The starting design is an 80-residue helical minibinder that lays its second and third helices, along with a loop, against an anti-sigma factor antagonist from Streptomyces.

Target sequence: MFSVEARPTMQAMVLSLRGELDFDSTVQLDEAADRLLSEGEGQRMLVIVDCTSLHFCDSSGIGCFVRIYQRLAARSGELRIAAAPAPVTRAFTLTGLDQVIGVYETMQAALASGSGGHGTGSGAGVPSVSSSAEG

Starting binder sequence: MTRRELRERGRRRFRRFFDRNRPKLEAYKISIEDALEFFFELIEERGDDDHFDEEEVEKQFDEFLKAIKNLAEILARRRQ

Predicted starting complex, target first:
Amino acid sequence: MFSVEARPTMQAMVLSLRGELDFDSTVQLDEAADRLLSEGEGQRMLVIVDCTSLHFCDSSGIGCFVRIYQRLAARSGELRIAAAPAPVTRAFTLTGLDQVIGVYETMQAALASGSGGHGTGSGAGVPSVSSSAEG
Amino acid sequence: MTRRELRERGRRRFRRFFDRNRPKLEAYKISIEDALEFFFELIEERGDDDHFDEEEVEKQFDEFLKAIKNLAEILARRRQ
Repeated sequence: MFSVEARPTMQAMVLSLRGELDFDSTVQLDEAADRLLSEGEGQRMLVIVDCTSLHFCDSSGIGCFVRIYQRLAARSGELRIAAAPAPVTRAFTLTGLDQVIGVYETMQAALASGSGGHGTGSGAGVPSVSSSAEG
Repeated sequence: MTRRELRERGRRRFRRFFDRNRPKLEAYKISIEDALEFFFELIEERGDDDHFDEEEVEKQFDEFLKAIKNLAEILARRRQ
């Protein structure tokens, strides 16, 4: 069973995921993102996806994150992913999603790393610098 | 389809995809083989040992390759 809850904070709009993000459930995350982006009225927006209670993510889920990222990036917004358990972060690493979208170990880290909030052209390097060789 | 057929088709599809998208994928520093093995693990976890629904497998492959392509394109643009 999957659910997504959206709520604003002082620094970001937070989407909290619960359950399994797969082919049957991605529509719920897409719709939640659509509502946030429609209500944004062209503002820059930081969205943090809280994956604390997310237990599974397949290829459809990865695709969903990419779609949301592209929509935010088109409006000078930013997407961060936080607190994903190890099996889910493995999916991000193996597909390279973490090279595009910032992935943080905790919600606190995701909120704190954005201390500029909107000028982080190099934010892609934070969680994926396991190797010092950059291309 | 069987597990063997799934893996043979997957490797063939992935090789064709890689050849078609080589310039973008060369900028994209992941292990393509590891990503493909992860995909097989996902599909095999949800199916029977020897009986995989071909339509569902193809949908999952389409989503997987599409996600990889989009990520590679994003990274390639950042480096241009």

The binder's loop, around Y28, lies by target T95 and G96. Its second helix sets F38 on target A91 and L94, and L42 on target F56 and D58. Its third helix runs from target F23, past S59, I62 and V66, to Y69 and V100. Every structure and outcome here is a prediction of the interface, with no experiment behind it. Each step makes one replacement in the parent sequence, meaning the best design so far.

On this prediction, L42A would make binding much stronger. The leucine in the second helix lies on target F56 and D58, and alanine keeps only D58. Some contacts go, including the salt bridge from binder E41 to target R90, but binder F38 now reaches target D58 and S59, and binder D34 meets target L94. I suspect the smaller side chain lets the helix settle closer. L42A becomes part of the parent sequence.

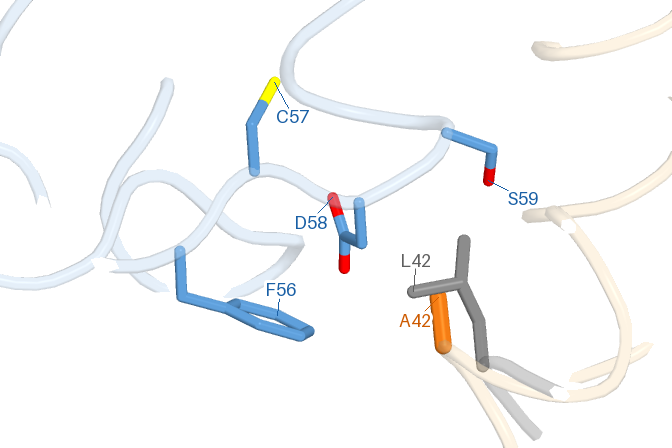
L42A near target F56, D58 and S59, with the old side chain in gray, the new one in orange and target residues in blue. Each close-up shows one of several predicted models, with close polar atoms joined by dashes; a bond that most other predictions lack is treated as absent in the text.

R79T in the binder is expected to lower affinity for the target. Neither residue holds a lasting contact from this end of the third helix, though farther off, binder F39, F64 and N70 lose some packing. Threonine's branched side chain suits helices less well than arginine, which may matter, but there is no direct explanation at the interface. R79 stays.

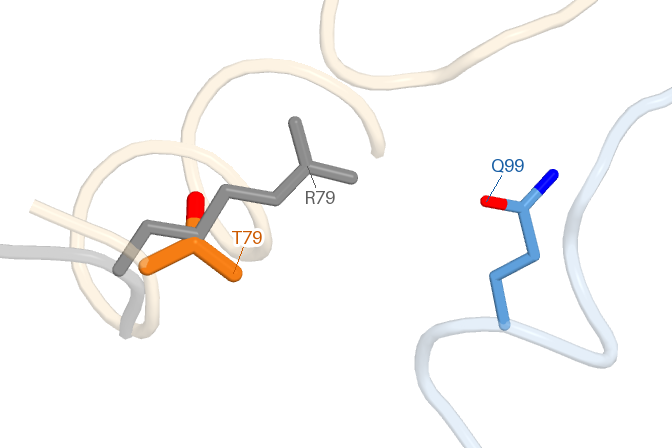
R79T, drawn with target Q99.

Relative to the parent sequence, Y28K is predicted to bind worse. The tyrosine in the binder's loop hydrogen-bonds to the backbone of target T95 and G96 and rests against G96, while lysine finds no steady partner. A flexible, charged side chain seems a poor cover for this bit of exposed backbone, and the replacement is dropped.

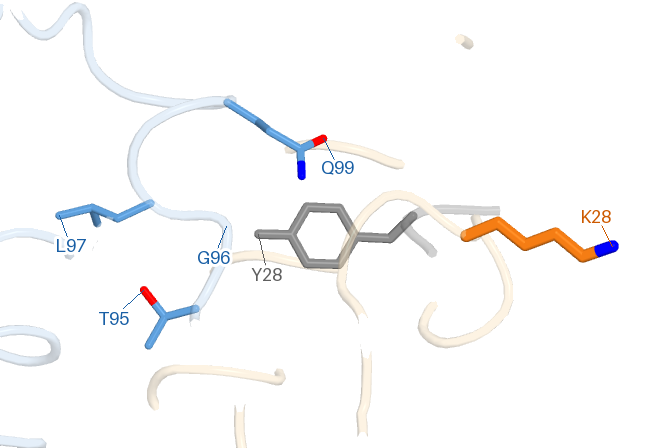
Y28K beside target T95, G96, L97 and Q99.

With I74M, the modelled complex is far looser than with the parent sequence. Isoleucine in the third helix sits against target Y69 and V100. Methionine keeps both and adds target Q70, but neighbouring binder L75 comes off V100. The longer, more flexible chain may disturb a close fit, so touching more of the target need not help. I74 is retained.

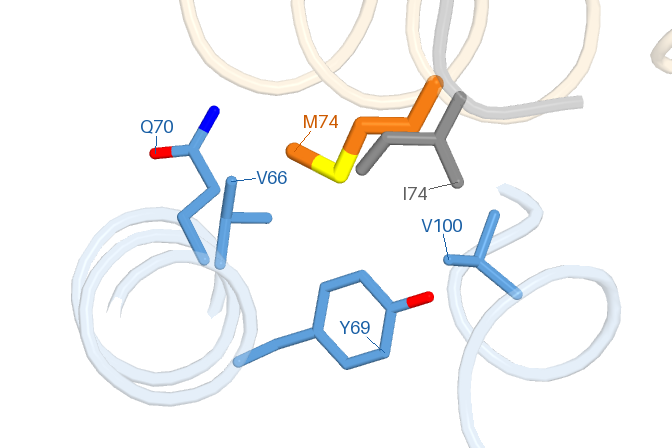
I74M among target V66, Y69, Q70 and V100.

The prediction for F38K is much weaker binding. This phenylalanine in the second helix lies across target D58, S59, I62, A91, L94 and T95, and with lysine the binder cannot be placed with confidence. The likely cost is trading a broad ring for a charge on a largely nonpolar surface, even with an aspartate at its edge. F38 stays.

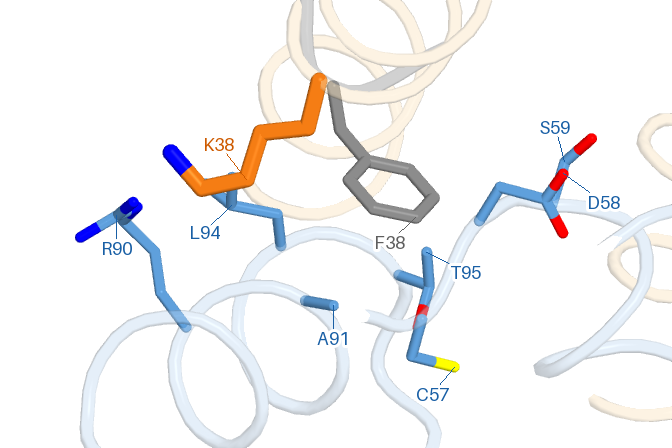
F38K laid onto the parent's pose, near target D58, S59, A91, L94 and T95.

Q60Y is expected to lower affinity sharply. The glutamine in the binder's third helix leans on target F23, and so does the tyrosine, while binder E41 even regains its salt bridge to target R90. Pairing aromatic rings sounds attractive, and these contacts do not explain why it fares so badly. The parent sequence is unchanged.

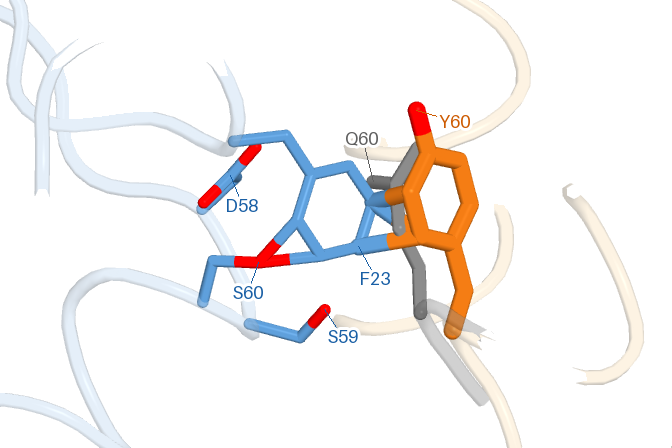
Q60Y beside target F23, D58, S59 and S60.

Compared with the parent sequence, R78N is predicted to bind far worse. From the end of the third helix, the arginine hydrogen-bonds to target Y69 and to the backbone of target Q99 and V100. Asparagine leaves the binder's position uncertain. It is presumably too short to span those groups as arginine does with its long arm and several donors, so R78 is kept.

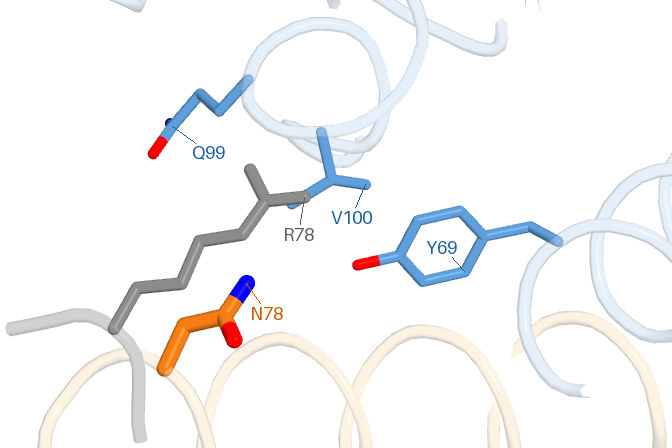
R78N with target Y69, Q99 and V100.

The I74V complex is computed to be much looser than the parent's. Valine is only one carbon smaller than the isoleucine against target Y69 and V100, yet no reliable arrangement of the complex emerges. With methionine also faring badly, I infer that this site reads shape closely and that being hydrophobic is not enough. Isoleucine remains.

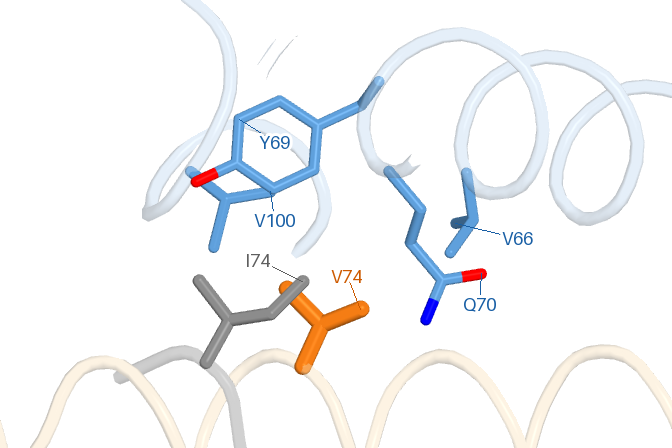
I74V among target V66, Y69, Q70 and V100.

As modelled, F64W would weaken binding greatly. The phenylalanine in the third helix contacts target S59 and T95. Tryptophan holds these and extends to target I62, but binder A42 loses touch with target D58. The larger ring may wedge the neighbouring helix away from the target, and it is not carried forward.

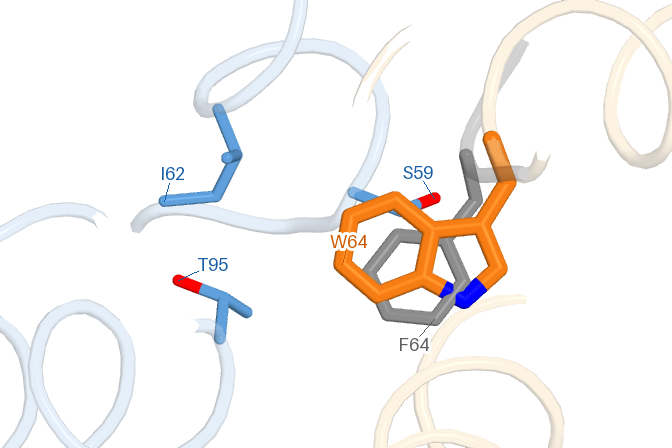
F64W against target S59, I62 and T95.

R46N is expected to reduce affinity. In the parent sequence this arginine of the second helix forms a salt bridge with target D24, whereas asparagine only grazes target F56. Binder Y28 also loses its packing against target G96. Length and positive charge both seem useful beside these acidic target loops, so R46 stays.

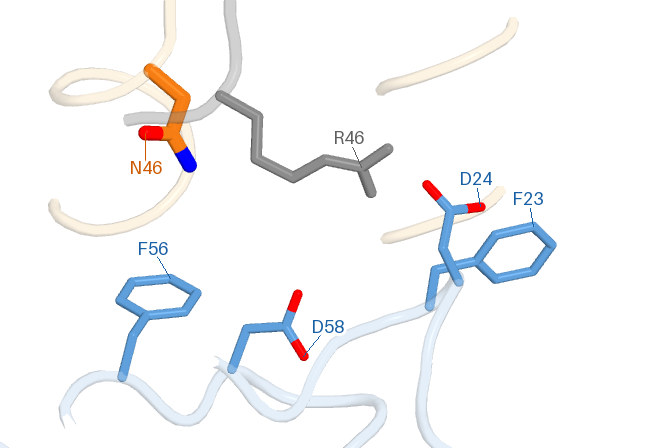
R46N near target F23, D24, F56 and D58.

Set against the parent sequence, Q60R is predicted to bind worse. Arginine keeps the glutamine's contact with target F23 and adds a salt bridge to target D58. Meanwhile, binder F39, F64 and N70 lose their packing on target S59, T95 and Q70, respectively. Both larger residues tried here do worse, which may mean room is limited. Q60 is kept.

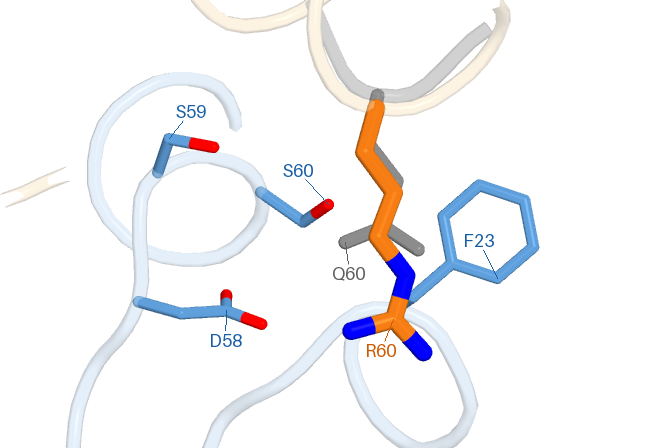
Q60R beside target F23, D58, S59 and S60.

A67S is indistinguishable from the parent sequence in predicted binding. Alanine and serine alike just brush target G63 and V66 from the third helix, although binder K59 slips off target F23. The added hydroxyl appears to be tolerated without finding a use, and the parent keeps its alanine.

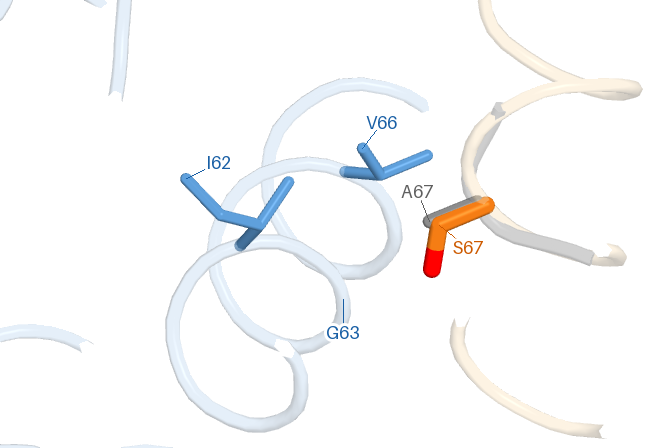
A67S facing target I62, G63 and V66.

On this prediction, L71W would make binding far weaker. The leucine in the third helix nestles among target V66, L97 and V100, and with tryptophan there is no trustworthy placement of the binder. This hydrophobic hollow most likely fits an aliphatic side chain but has no room for a rigid double ring. L71 stays.

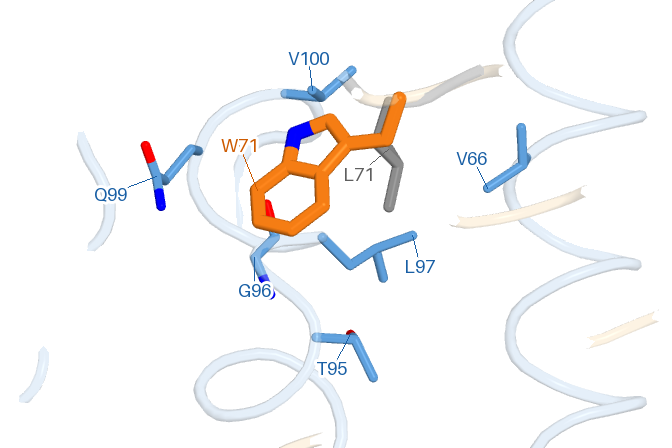
L71W laid onto the parent's pose, among target V66, T95, L97 and V100.

E45L in the binder is expected to cut affinity substantially. The glutamate in the second helix lies against target F56, and with leucine the predicted docking becomes uncertain. Leucine would seem a natural partner for that ring, so the contact alone does not account for the result. The glutamate is retained.

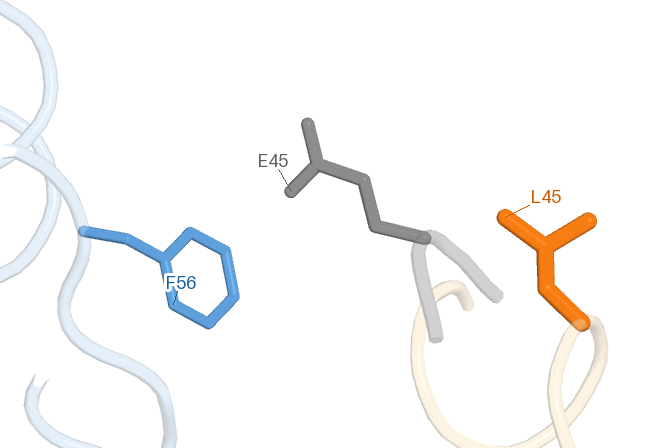
E45L laid onto the parent's pose, next to target F56.

Relative to the parent sequence, Y28L is predicted to bind better. Leucine gives up the tyrosine's hydrogen bonds to the backbone of target T95 and G96 but still rests on G96, while binder F64 loses target T95. Taken with the lysine result, this suggests that nonpolar cover over the glycine matters more than those hydrogen bonds. Y28L joins L42A in the parent sequence.

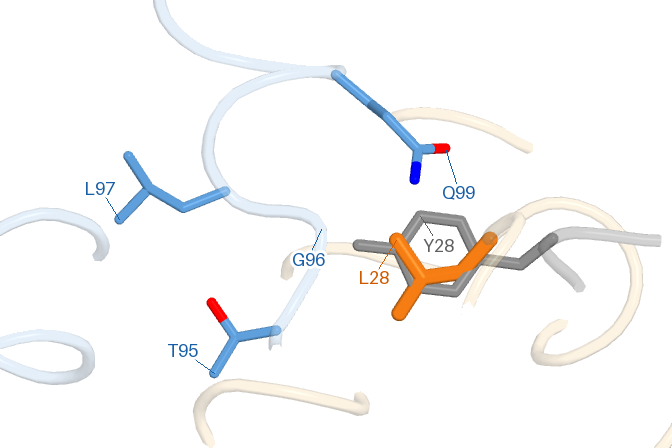
Y28L beside target T95, G96, L97 and Q99.

With D34G, the computed binding is much looser than in the new parent. The aspartate in the second helix packs against target L94, which glycine hardly reaches. The backbone hydrogen bond to target Q99 shifts from binder K29 to L28, and binder R46 loses target D24. Glycine may both remove packing and loosen the helix, so D34 stays.

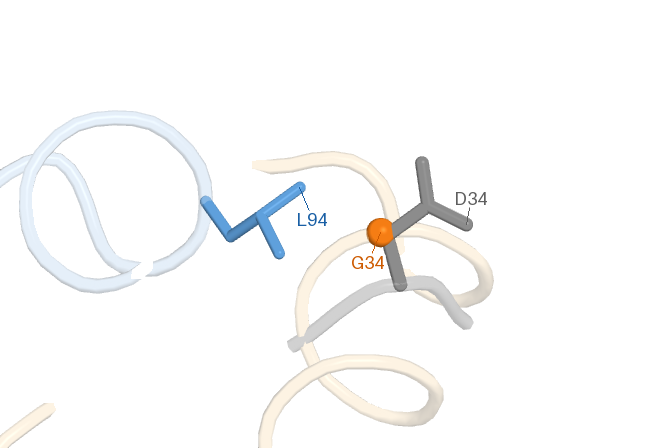
D34G next to target L94.

The prediction is that N70D would make binding no different. The binder's asparagine, in the third helix, both packs against and hydrogen-bonds to target Q70, and aspartate keeps just the packing. Elsewhere, binder R46 swaps target D24 for D58, and binder F64 regains target T95. The hydrogen bond looks dispensable, but with no gain the parent keeps N70.

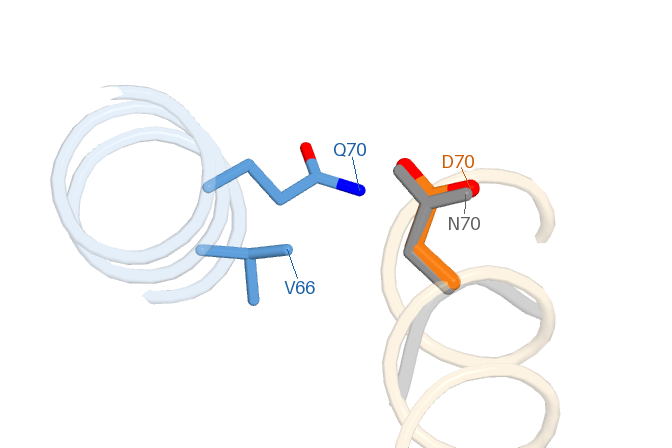
N70D near target V66 and Q70.

L36A is expected to lower affinity for the target. Neither residue makes a steady contact with the target from this part of the second helix, though binder R46 loses its bridge to target D24. The leucine may support the binder's own fold, but the interface contacts cannot settle that. L36 is kept.

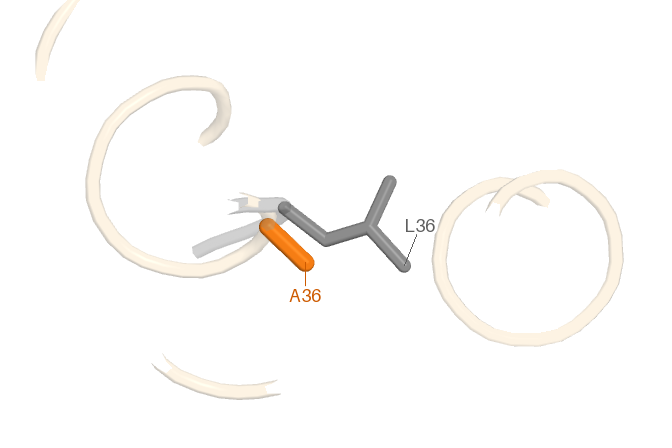
L36A, with no target residue close enough to be drawn.

Next to the parent sequence, K29G is predicted to bind about the same. The lysine in the loop hydrogen-bonds to target Q99 through its backbone, and glycine makes no lasting contact. Binder R46 loses target D24 and binder L75 loses target V100, while binder F64 and R78 gain packing on target T95 and V100, respectively. These changes may offset one another, and K29 stays.

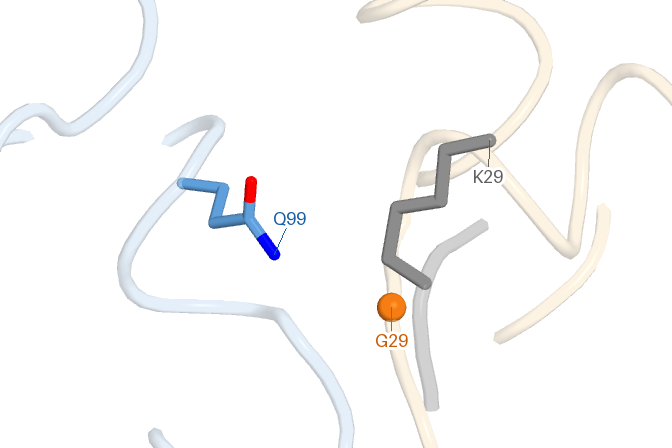
K29G beside target Q99.

The best design overall carries L42A and Y28L. It is predicted to bind far better than the starting design, with a confidently modelled interface.

Final binder sequence: MTRRELRERGRRRFRRFFDRNRPKLEALKISIEDALEFFFEAIEERGDDDHFDEEEVEKQFDEFLKAIKNLAEILARRRQ

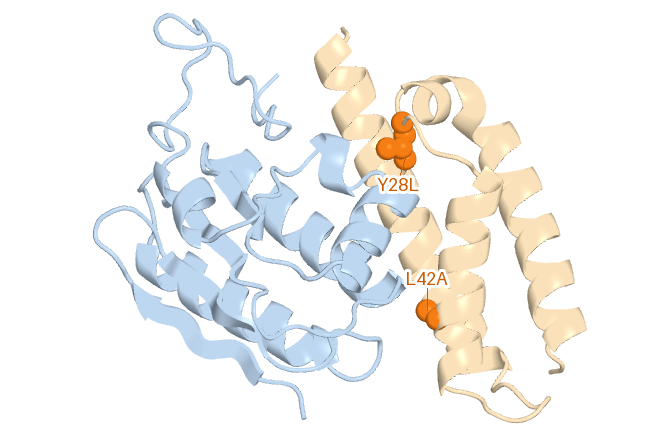
The whole final complex, with the target in pale blue, the binder in pale orange and the side chains that differ from the start as orange spheres.

For this target, the predictions favor closely fitted nonpolar side chains at the centre of the interface. The binder wants phenylalanine at 38 across target I62, A91, L94 and T95, phenylalanine at 64 by target S59, leucine at 71 among target V66, L97 and V100, and isoleucine at 74 against target Y69 and V100. A small residue is favored at binder 42, facing target D58, and leucine at binder 28, over target G96.

Around that centre, the predictions favor long, basic side chains at binder 78, reaching target Y69 and the V100 backbone, and at binder 46, by the acidic loops. Binder D34, E45 and Q60 are best left in place, as are L36 and R79 despite their lack of steady target contacts. Binder positions 29, 67 and 70 tolerate the changes tried.

The things to avoid, on these predictions, are extra bulk at binder 60, 64 and 71, a longer or shorter side chain at 74, lysine at 28 or 38, and glycine at 34. An added contact or salt bridge is not enough in itself, since several replacements that gain one are still expected to bind worse.